User: How can a binder cover exposed hydrophobic side chains while also accommodating the arginines beside them? That is the problem at this site on a bacterial HTH merR-type domain-containing protein.

The target is: MKLDDLAAATGATVRQIRFLIGEGFVPPPEGGRTYARYGDAHVKAIRRFQRLKDLGFPNAAIRLLLDAREGVPVPVVEGVTLVIAPELLGSDAAVDQIVERTEARLRSALSSGAPKPRRRAAAGGAG

The starting 76-residue minibinder is: SQEKIREFEGIMEEFEGMSLEEKAKSVLKKFNKGQELLKLVEESGDKEAFAELSEKFHEFLVALDRFLDALDAADQ

Computed backbone of the complex, before any changes:
């Protein structure tokens, strides 16, 4: 179905649907922008979001619920959590490879141009 | 930390035994309690207990998904 049909089927506006897709609450359409098509999975995702809002879930809780559906959240340190597919838990397959790539990605992310600590830089302090 | 895991297991068992109306009234509280227990176990530094509790929280989210399916069916 097209976007307007999806809006009619769910009672959501086109703007609401685009917001939900952009925020990751609803999967993206099939077929790219020119041939965007929506199906039952999109209807279900929108109705599920609407249901969770009706039950009182704030967007942050819905996002946590959706992230946990993709996998099991496993904390590493304060502020760093891994989301691991359930089928990989307790598996010996590729453990060393996953650990090595995870370390490399974390080292890169933590040492790249991420926001500096809130400590003031001496720039412009004359030095 | 095993105490927190057993507490959440009790919450999950209670939820499973509830009617749809009871589930709808309690699901947010139980979700929030599960998150609180996860945080407490994380802060304790017991990484094995946290992984175990995280897996049980995932099971609760599966049960939550089934509950949402049942609500949708009841509305139709």
């Amino acid at each position: 179905m097209k976007l307007d049909d999806l809006a009619a089927a769910t009672g959501a506006t086109v703007r609401q649907i685009r917001f939900l897709i952009g925020e990751g609450f609803v999967p993206p359409p099939e077929g790219g922008r020119t041939y965007a098509r929506y199906g039952d999975a999109h209807v279900k995702a929108i109705r599920r979001f609407q249901r969770l809002k009706d039950l009182g879930f704030p967007n942050a809780a819905i996002r946590l619920l959706l992230d946990a559906r993709e996998g099991v959240p496993v904390p590493v340190v304060e502020g760093v959590t891994l989301v691991i597919a359930p089928e990989l838990l307790g598996s010996d397959a590729a453990v060393d490879q996953i650990v090595e790539r995870t370390e490399a990605r974390l080292r890169s992310a933590l040492s790249s141009g991420a926001p500096k600590p809130r400590r003031r830089a001496a720039a412009g302090g004359a030095g | 930390s095993q105490e927190k895991i057993r507490e959440f297991e009790g919450i999950m068992e209670e939820f499973e035994g509830m009617s749809l109306e009871e589930k709808a009234k309690s699901v947010l509280k139980k979700f929030n309690k599960g998150q609180e227990l996860l945080k407490l176990v994380e802060e304790s530094g017991d990484k094995e207990a946290f992984a175990e509790l995280s897996e049980k929280f995932h099971e609760f989210l599966v049960a939550l998904d089934r509950f949402l399916d049942a609500l949708d069916a009841a509305d139709q």

Reply: It has to balance nonpolar packing against the cost of taking charged groups out of water. All structures and mutation outcomes here are computed predictions, not measurements.

User: Binder D65, on helix 3, forms salt bridges with target R48 and R69. Is D65N an upgrade?

Reply: Yes, a predicted upgrade, and it becomes the parent, the design that new candidates build on and are compared with. The pose shifts, and N65 hydrogen-bonds to the backbone of target L65. An amide can donate a hydrogen bond where a carboxylate cannot, which may outweigh the lost salt bridges.

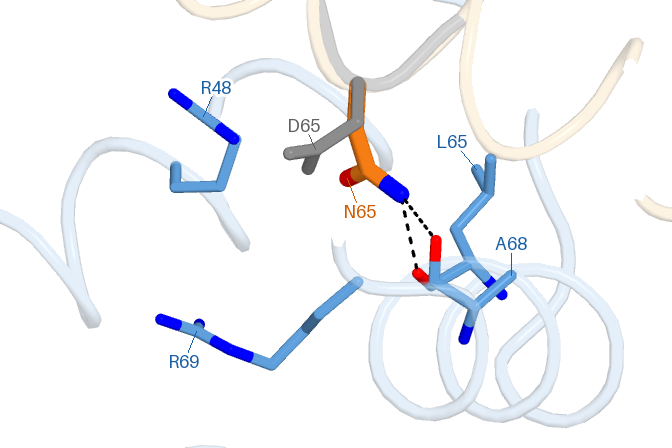
D65N near target R48, L65 and R69, with the old binder laid onto the new pose, the old side chain gray, the new one orange and target residues blue. Here and below, any dashes link polar atoms that lie close in one sampled model; the description keeps to bonds found in a majority of the models.

User: Binder E55 has no steady contact, and binder L64 touches target F57 and L65. Does E55L with L64I give the target a stronger partner?

Reply: Yes, a stronger predicted partner, and both mutations carry forward. Binder L55 meets target V74, while I64 keeps only target L65. Binder V62 and N65 gain packing against target P86 and L65, respectively. The added hydrophobic contact may help, but neither mutation can be credited alone.

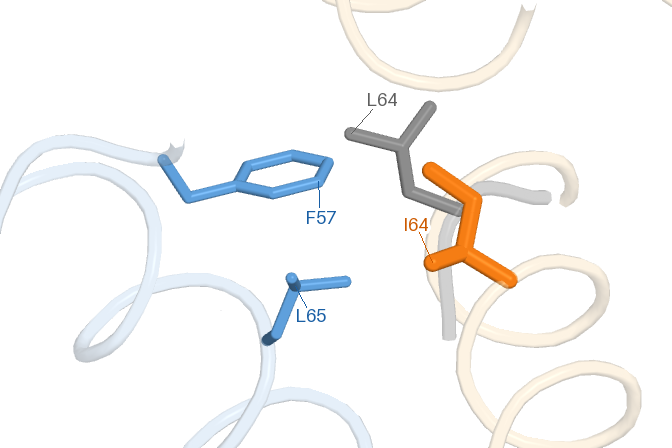
L64I beside target F57 and L65.

User: Binder V62 rests on target P86. Sort V62L into one of three bins: stronger binder, weaker binder or no change.

Reply: No predicted change, so the parent stays. L62 touches target A68 as well as P86, and binder H58 gains packing and a backbone hydrogen bond at that alanine. However, binder L55 leaves target V74 and binder N65 stops packing against target L65, so gains and losses may cancel.

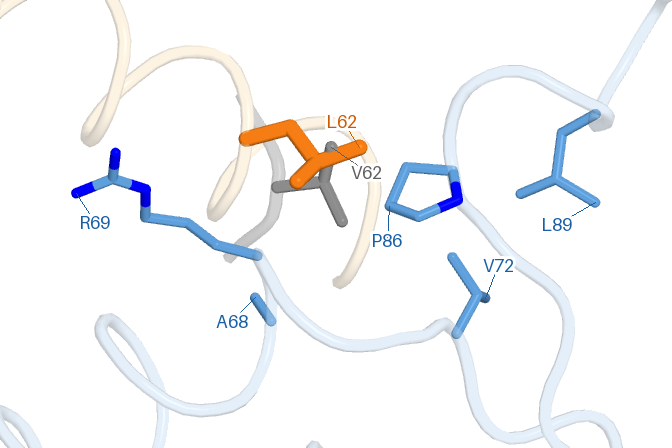
V62L among target A68, V72, P86 and L89.

User: Binder L68 lies against target R48 and L52. How does L68F compare with the parent in affinity?

Reply: It matches the parent closely in the prediction and is not kept. The ring also reaches target R51, L55 and F57, but leucine apparently provides enough packing already.

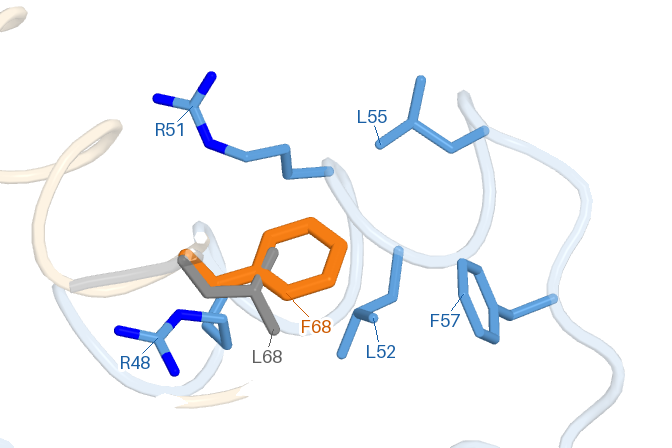
L68F with target R48, R51, L52, L55 and F57.

User: Binder H58 touches V72 and P73 on a target strand. Is H58N an upgrade?

Reply: No, more of a predicted sidegrade, so H58 stays. Asparagine retains only target P73, suggesting that the other contact contributes little.

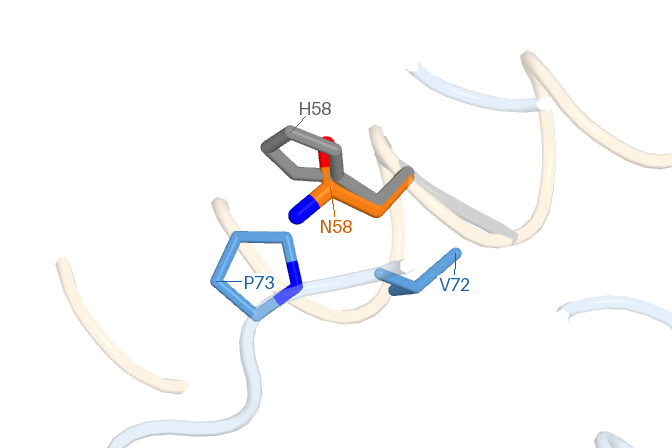
H58N beside target V72 and P73.

User: Binder I64 and N65 both touch target L65, and N65 also hydrogen-bonds to its backbone and contacts target R69. Does I64V with N65M make a stronger partner?

Reply: No, a weaker one is predicted, and the parent stands. V64 still touches target L65, while M65 lies against target R48, L65 and R69 without the hydrogen bond. Losing that bond, shrinking the side chain at binder position 64, or both could be responsible.

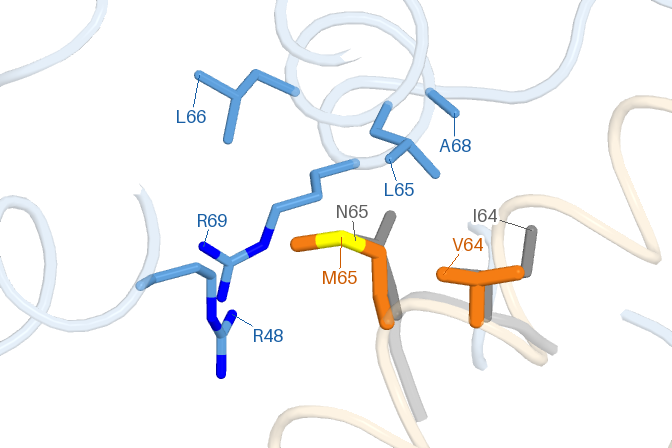
N65M and I64V near target R48, L65 and R69.

User: Binder V27, on helix 2, sits against target loop residue F57. Is V27W a stronger binder, a weaker binder or no change?

Reply: A far weaker binder in the prediction, so V27 stays. Tryptophan still touches target F57, but binder L28 loses that residue and binder L68 loses target R48. The bulky indole probably disturbs how both helices sit.

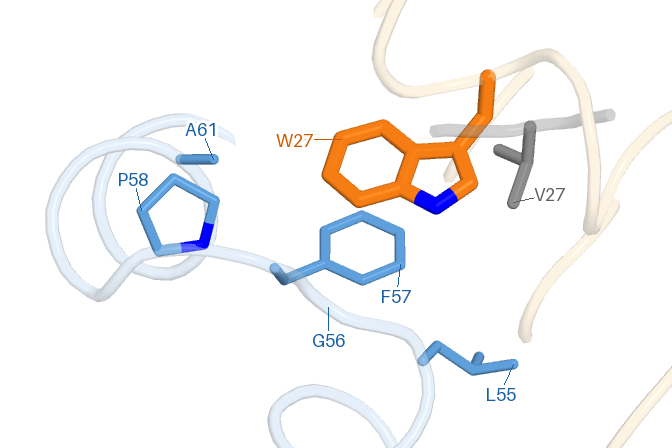
V27W near target L55, G56, F57 and A61.

User: Binder D75 forms a salt bridge with target R51. Where does D75E stand against the parent in affinity?

Reply: Its predicted affinity is about equal, and D75 remains. Glutamate makes the same bridge, so this flexible pairing seems to tolerate an extra methylene.

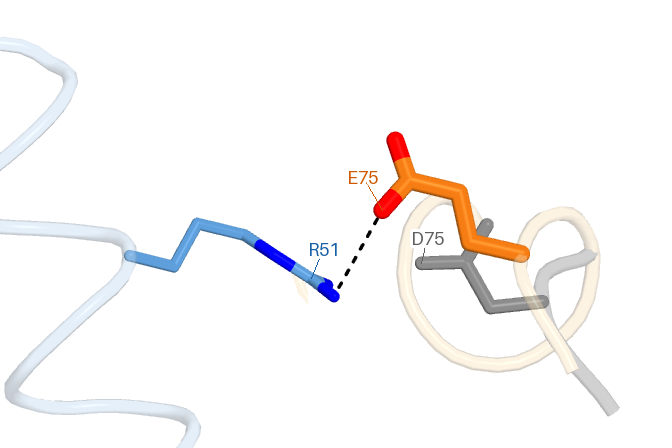
D75E beside target R51.

User: Returning to binder H58 and its contacts with target V72 and P73, is H58M an upgrade?

Reply: No, a computed sidegrade that is not adopted. Methionine keeps only target V72, whereas asparagine keeps only P73. Neither contact appears essential by itself.

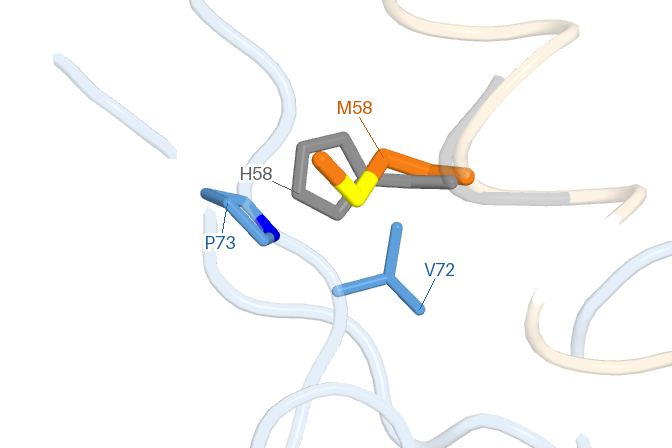
H58M beside target V72 and P73.

User: Binder V27 touches target F57, and binder L61 nestles among target L64, L65 and A68. Does V27I with L61P give the target a stronger partner?

Reply: No, a far weaker predicted partner, and both mutations are dropped. I27 touches target L55 and F57, but P61 keeps only target A68. Proline lacks the backbone NH that a helix needs and here sacrifices packing too, making it the likelier cause, though this candidate does not isolate it.

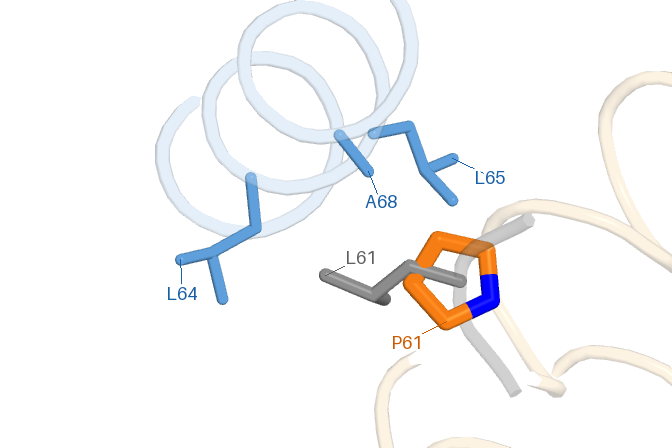
L61P with target L64, L65 and A68.

User: Binder A51 grazes target P75, and binder R66 hydrogen-bonds to the backbone of target P86. Which bin fits A51E with R66K: stronger, weaker or no change?

Reply: No change is predicted, so neither is kept. E51 settles against target P75, while K66 has no lasting contact. The effects could offset each other, or both could be small.

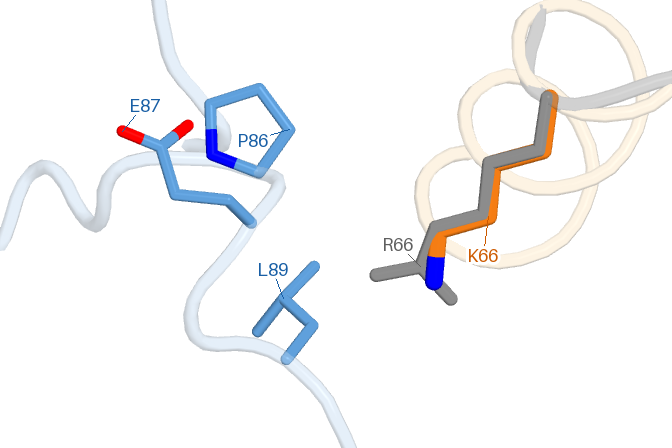
R66K near target P86, E87 and L89.

User: Binder V27 contacts target F57, and binder L71 leans on target R51. How does V27I with L71A compare in affinity?

Reply: It is predicted to match the parent, which stays. I27 keeps target F57, the A71 backbone hydrogen-bonds to target R51, and binder L55 loses target V74. Isoleucine looks tolerable here, which further implicates proline in the V27I and L61P candidate.

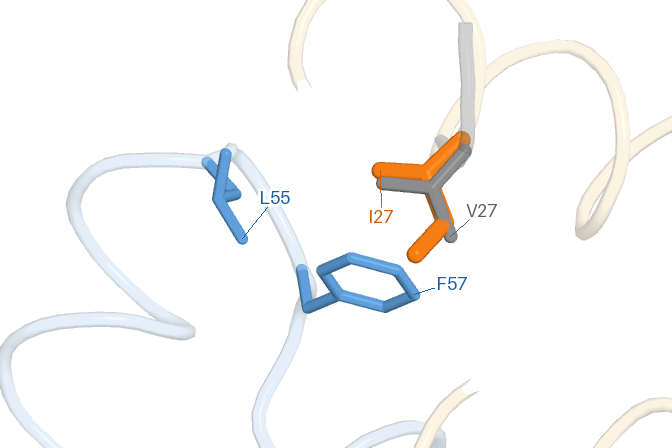
V27I beside target L55 and F57.

User: Binder I64 touches target L65, while binder L68 touches target R48 and L52. Is I64F with L68Y an upgrade?

Reply: No, a predicted downgrade that is set aside. F64 adds target L52 and F57, and Y68 adds target R51. Yet binder D69 and D72 lose their salt bridges to target R48, and binder N65 loses packing against target L65. The rings may crowd out these neighboring interactions, though their separate effects are unknown.

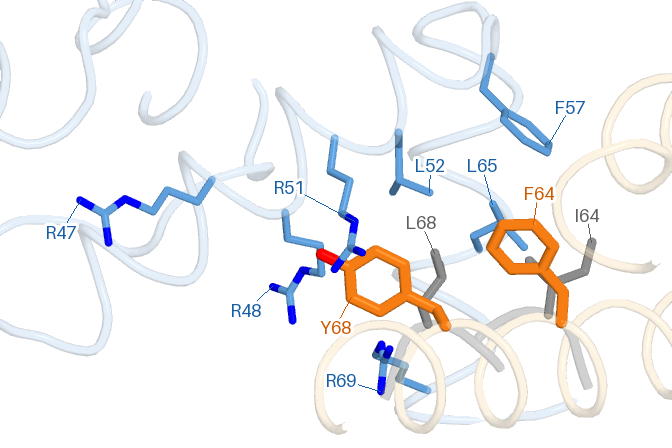
L68Y and I64F among target R48, R51, L52, F57 and L65.

User: Binder E59 only brushes target loop residue L89. Does E59I make a stronger partner?

Reply: Yes, a stronger one is predicted, and this candidate becomes the parent. I59 itself still makes only glancing contact, but binder V62 now packs against target L89. Removing a charge beside that leucine may let the surfaces settle together, an indirect benefit.

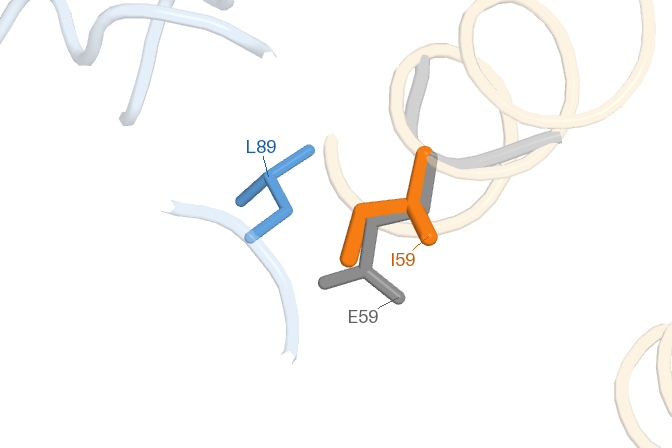
E59I beside target L89.

User: Binder D72 forms salt bridges with target R48 and R51. Does D72E sort as stronger, weaker or no change?

Reply: No change in predicted binding, so D72 stays. E72 pairs only with target R48. Binder D75, which pairs with target R51 in the parent, may make the lost bridge dispensable.

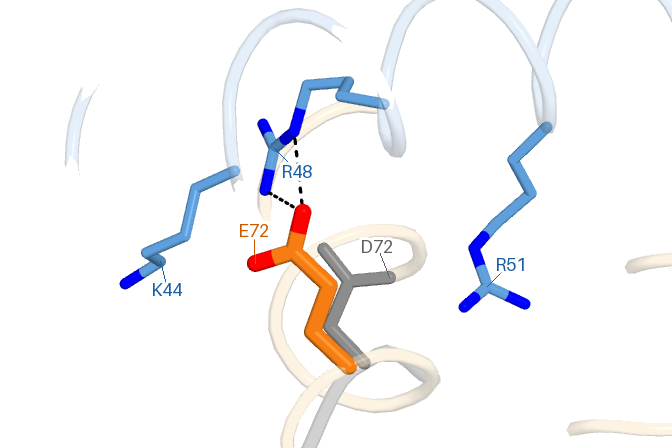
D72E near target K44, R48 and R51.

User: In this parent, binder L68 touches target R48, R51 and L52. How does L68F compare in affinity now?

Reply: Again the prediction is a close match, and leucine remains. Phenylalanine adds target L55 and F57, suggesting that a wider footprint need not mean a better fit.

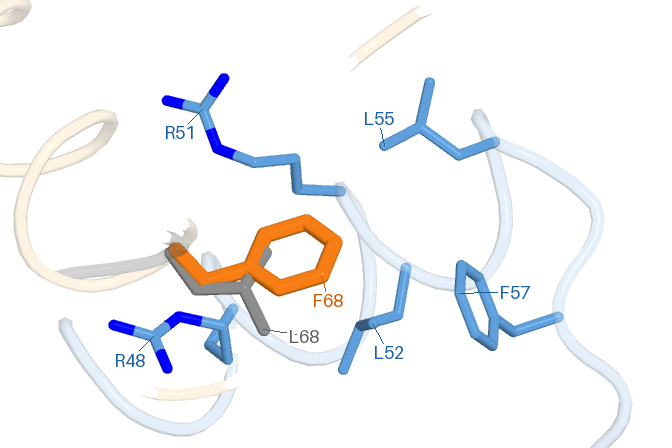
L68F among target R48, R51, L52, L55 and F57.

User: Binder I64 rests against target L65. Is I64Y an upgrade?

Reply: No, a modelled downgrade, so I64 stays. Tyrosine keeps that contact, but binder R66 loses its hydrogen bonds to the backbone of target P86 and L89. As in the candidate containing I64F, polar contacts elsewhere disappear, so a ring here may nudge helix 3 out of place.

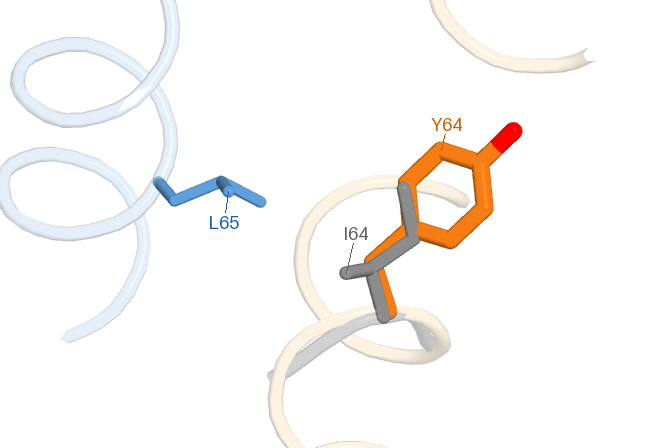
I64Y beside target L65.

User: On helix 2, binder F31 contacts target F57 and A61, and binder Q35 skims target L64. Does F31Y with Q35L give the target a stronger partner?

Reply: No, an equivalent one is predicted, and the parent stands. Y31 keeps both contacts, and L35 finds no steady partner. The ring probably does the same job with or without a hydroxyl.

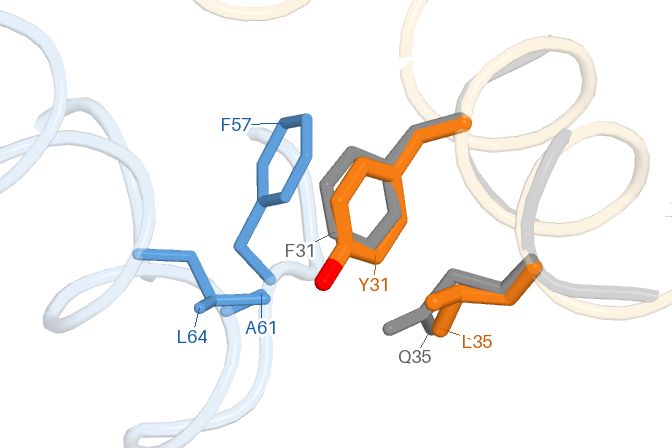
F31Y and Q35L near target F57, A61 and L64.

User: Which design is best overall, and what does this target want from a binder?

Reply: The best carries E55L, E59I, L64I and D65N. It is predicted to bind far better than the start, with a confidently modelled interface.

Its sequence is: SQEKIREFEGIMEEFEGMSLEEKAKSVLKKFNKGQELLKLVEESGDKEAFAELSLKFHIFLVAINRFLDALDAADQ

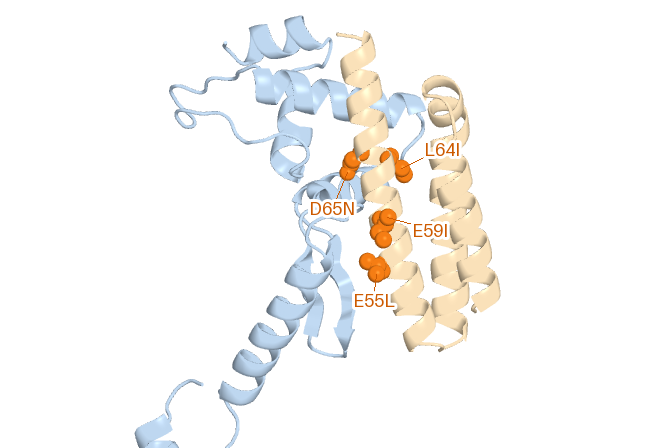
The final complex, with the target pale blue, the binder pale orange and the side chains from E55L, E59I, L64I and D65N as orange spheres.

The predictions favor a hydrophobic center of closely fitted side chains. Binder V27, L28 and F31 gather around target F57, binder L61 and I64 cover target L65, and binder L68 meets target L52. Positions 27 and 64 appear to suit branched aliphatic residues, 31 accommodates either ring tried, and 68 accepts leucine or phenylalanine. Nonpolar binder L55, I59 and V62 extend this surface toward target V74, P86 and L89, while position 58 is permissive.

For polar contacts, the predictions favor a neutral amide at binder position 65, hydrogen-bonded to the target backbone. Binder D69, D72 and D75 supply the acids facing the target's R48, R51 and R69 cluster, with glutamate tolerated at 72 or 75.

They disfavor tryptophan at binder position 27 and tyrosine at 64, along with the pairs I64F with L68Y, I64V with N65M, and V27I with L61P, where the helix-breaking proline is the likely liability. Extra bulk is best avoided wherever it costs contacts elsewhere in the interface.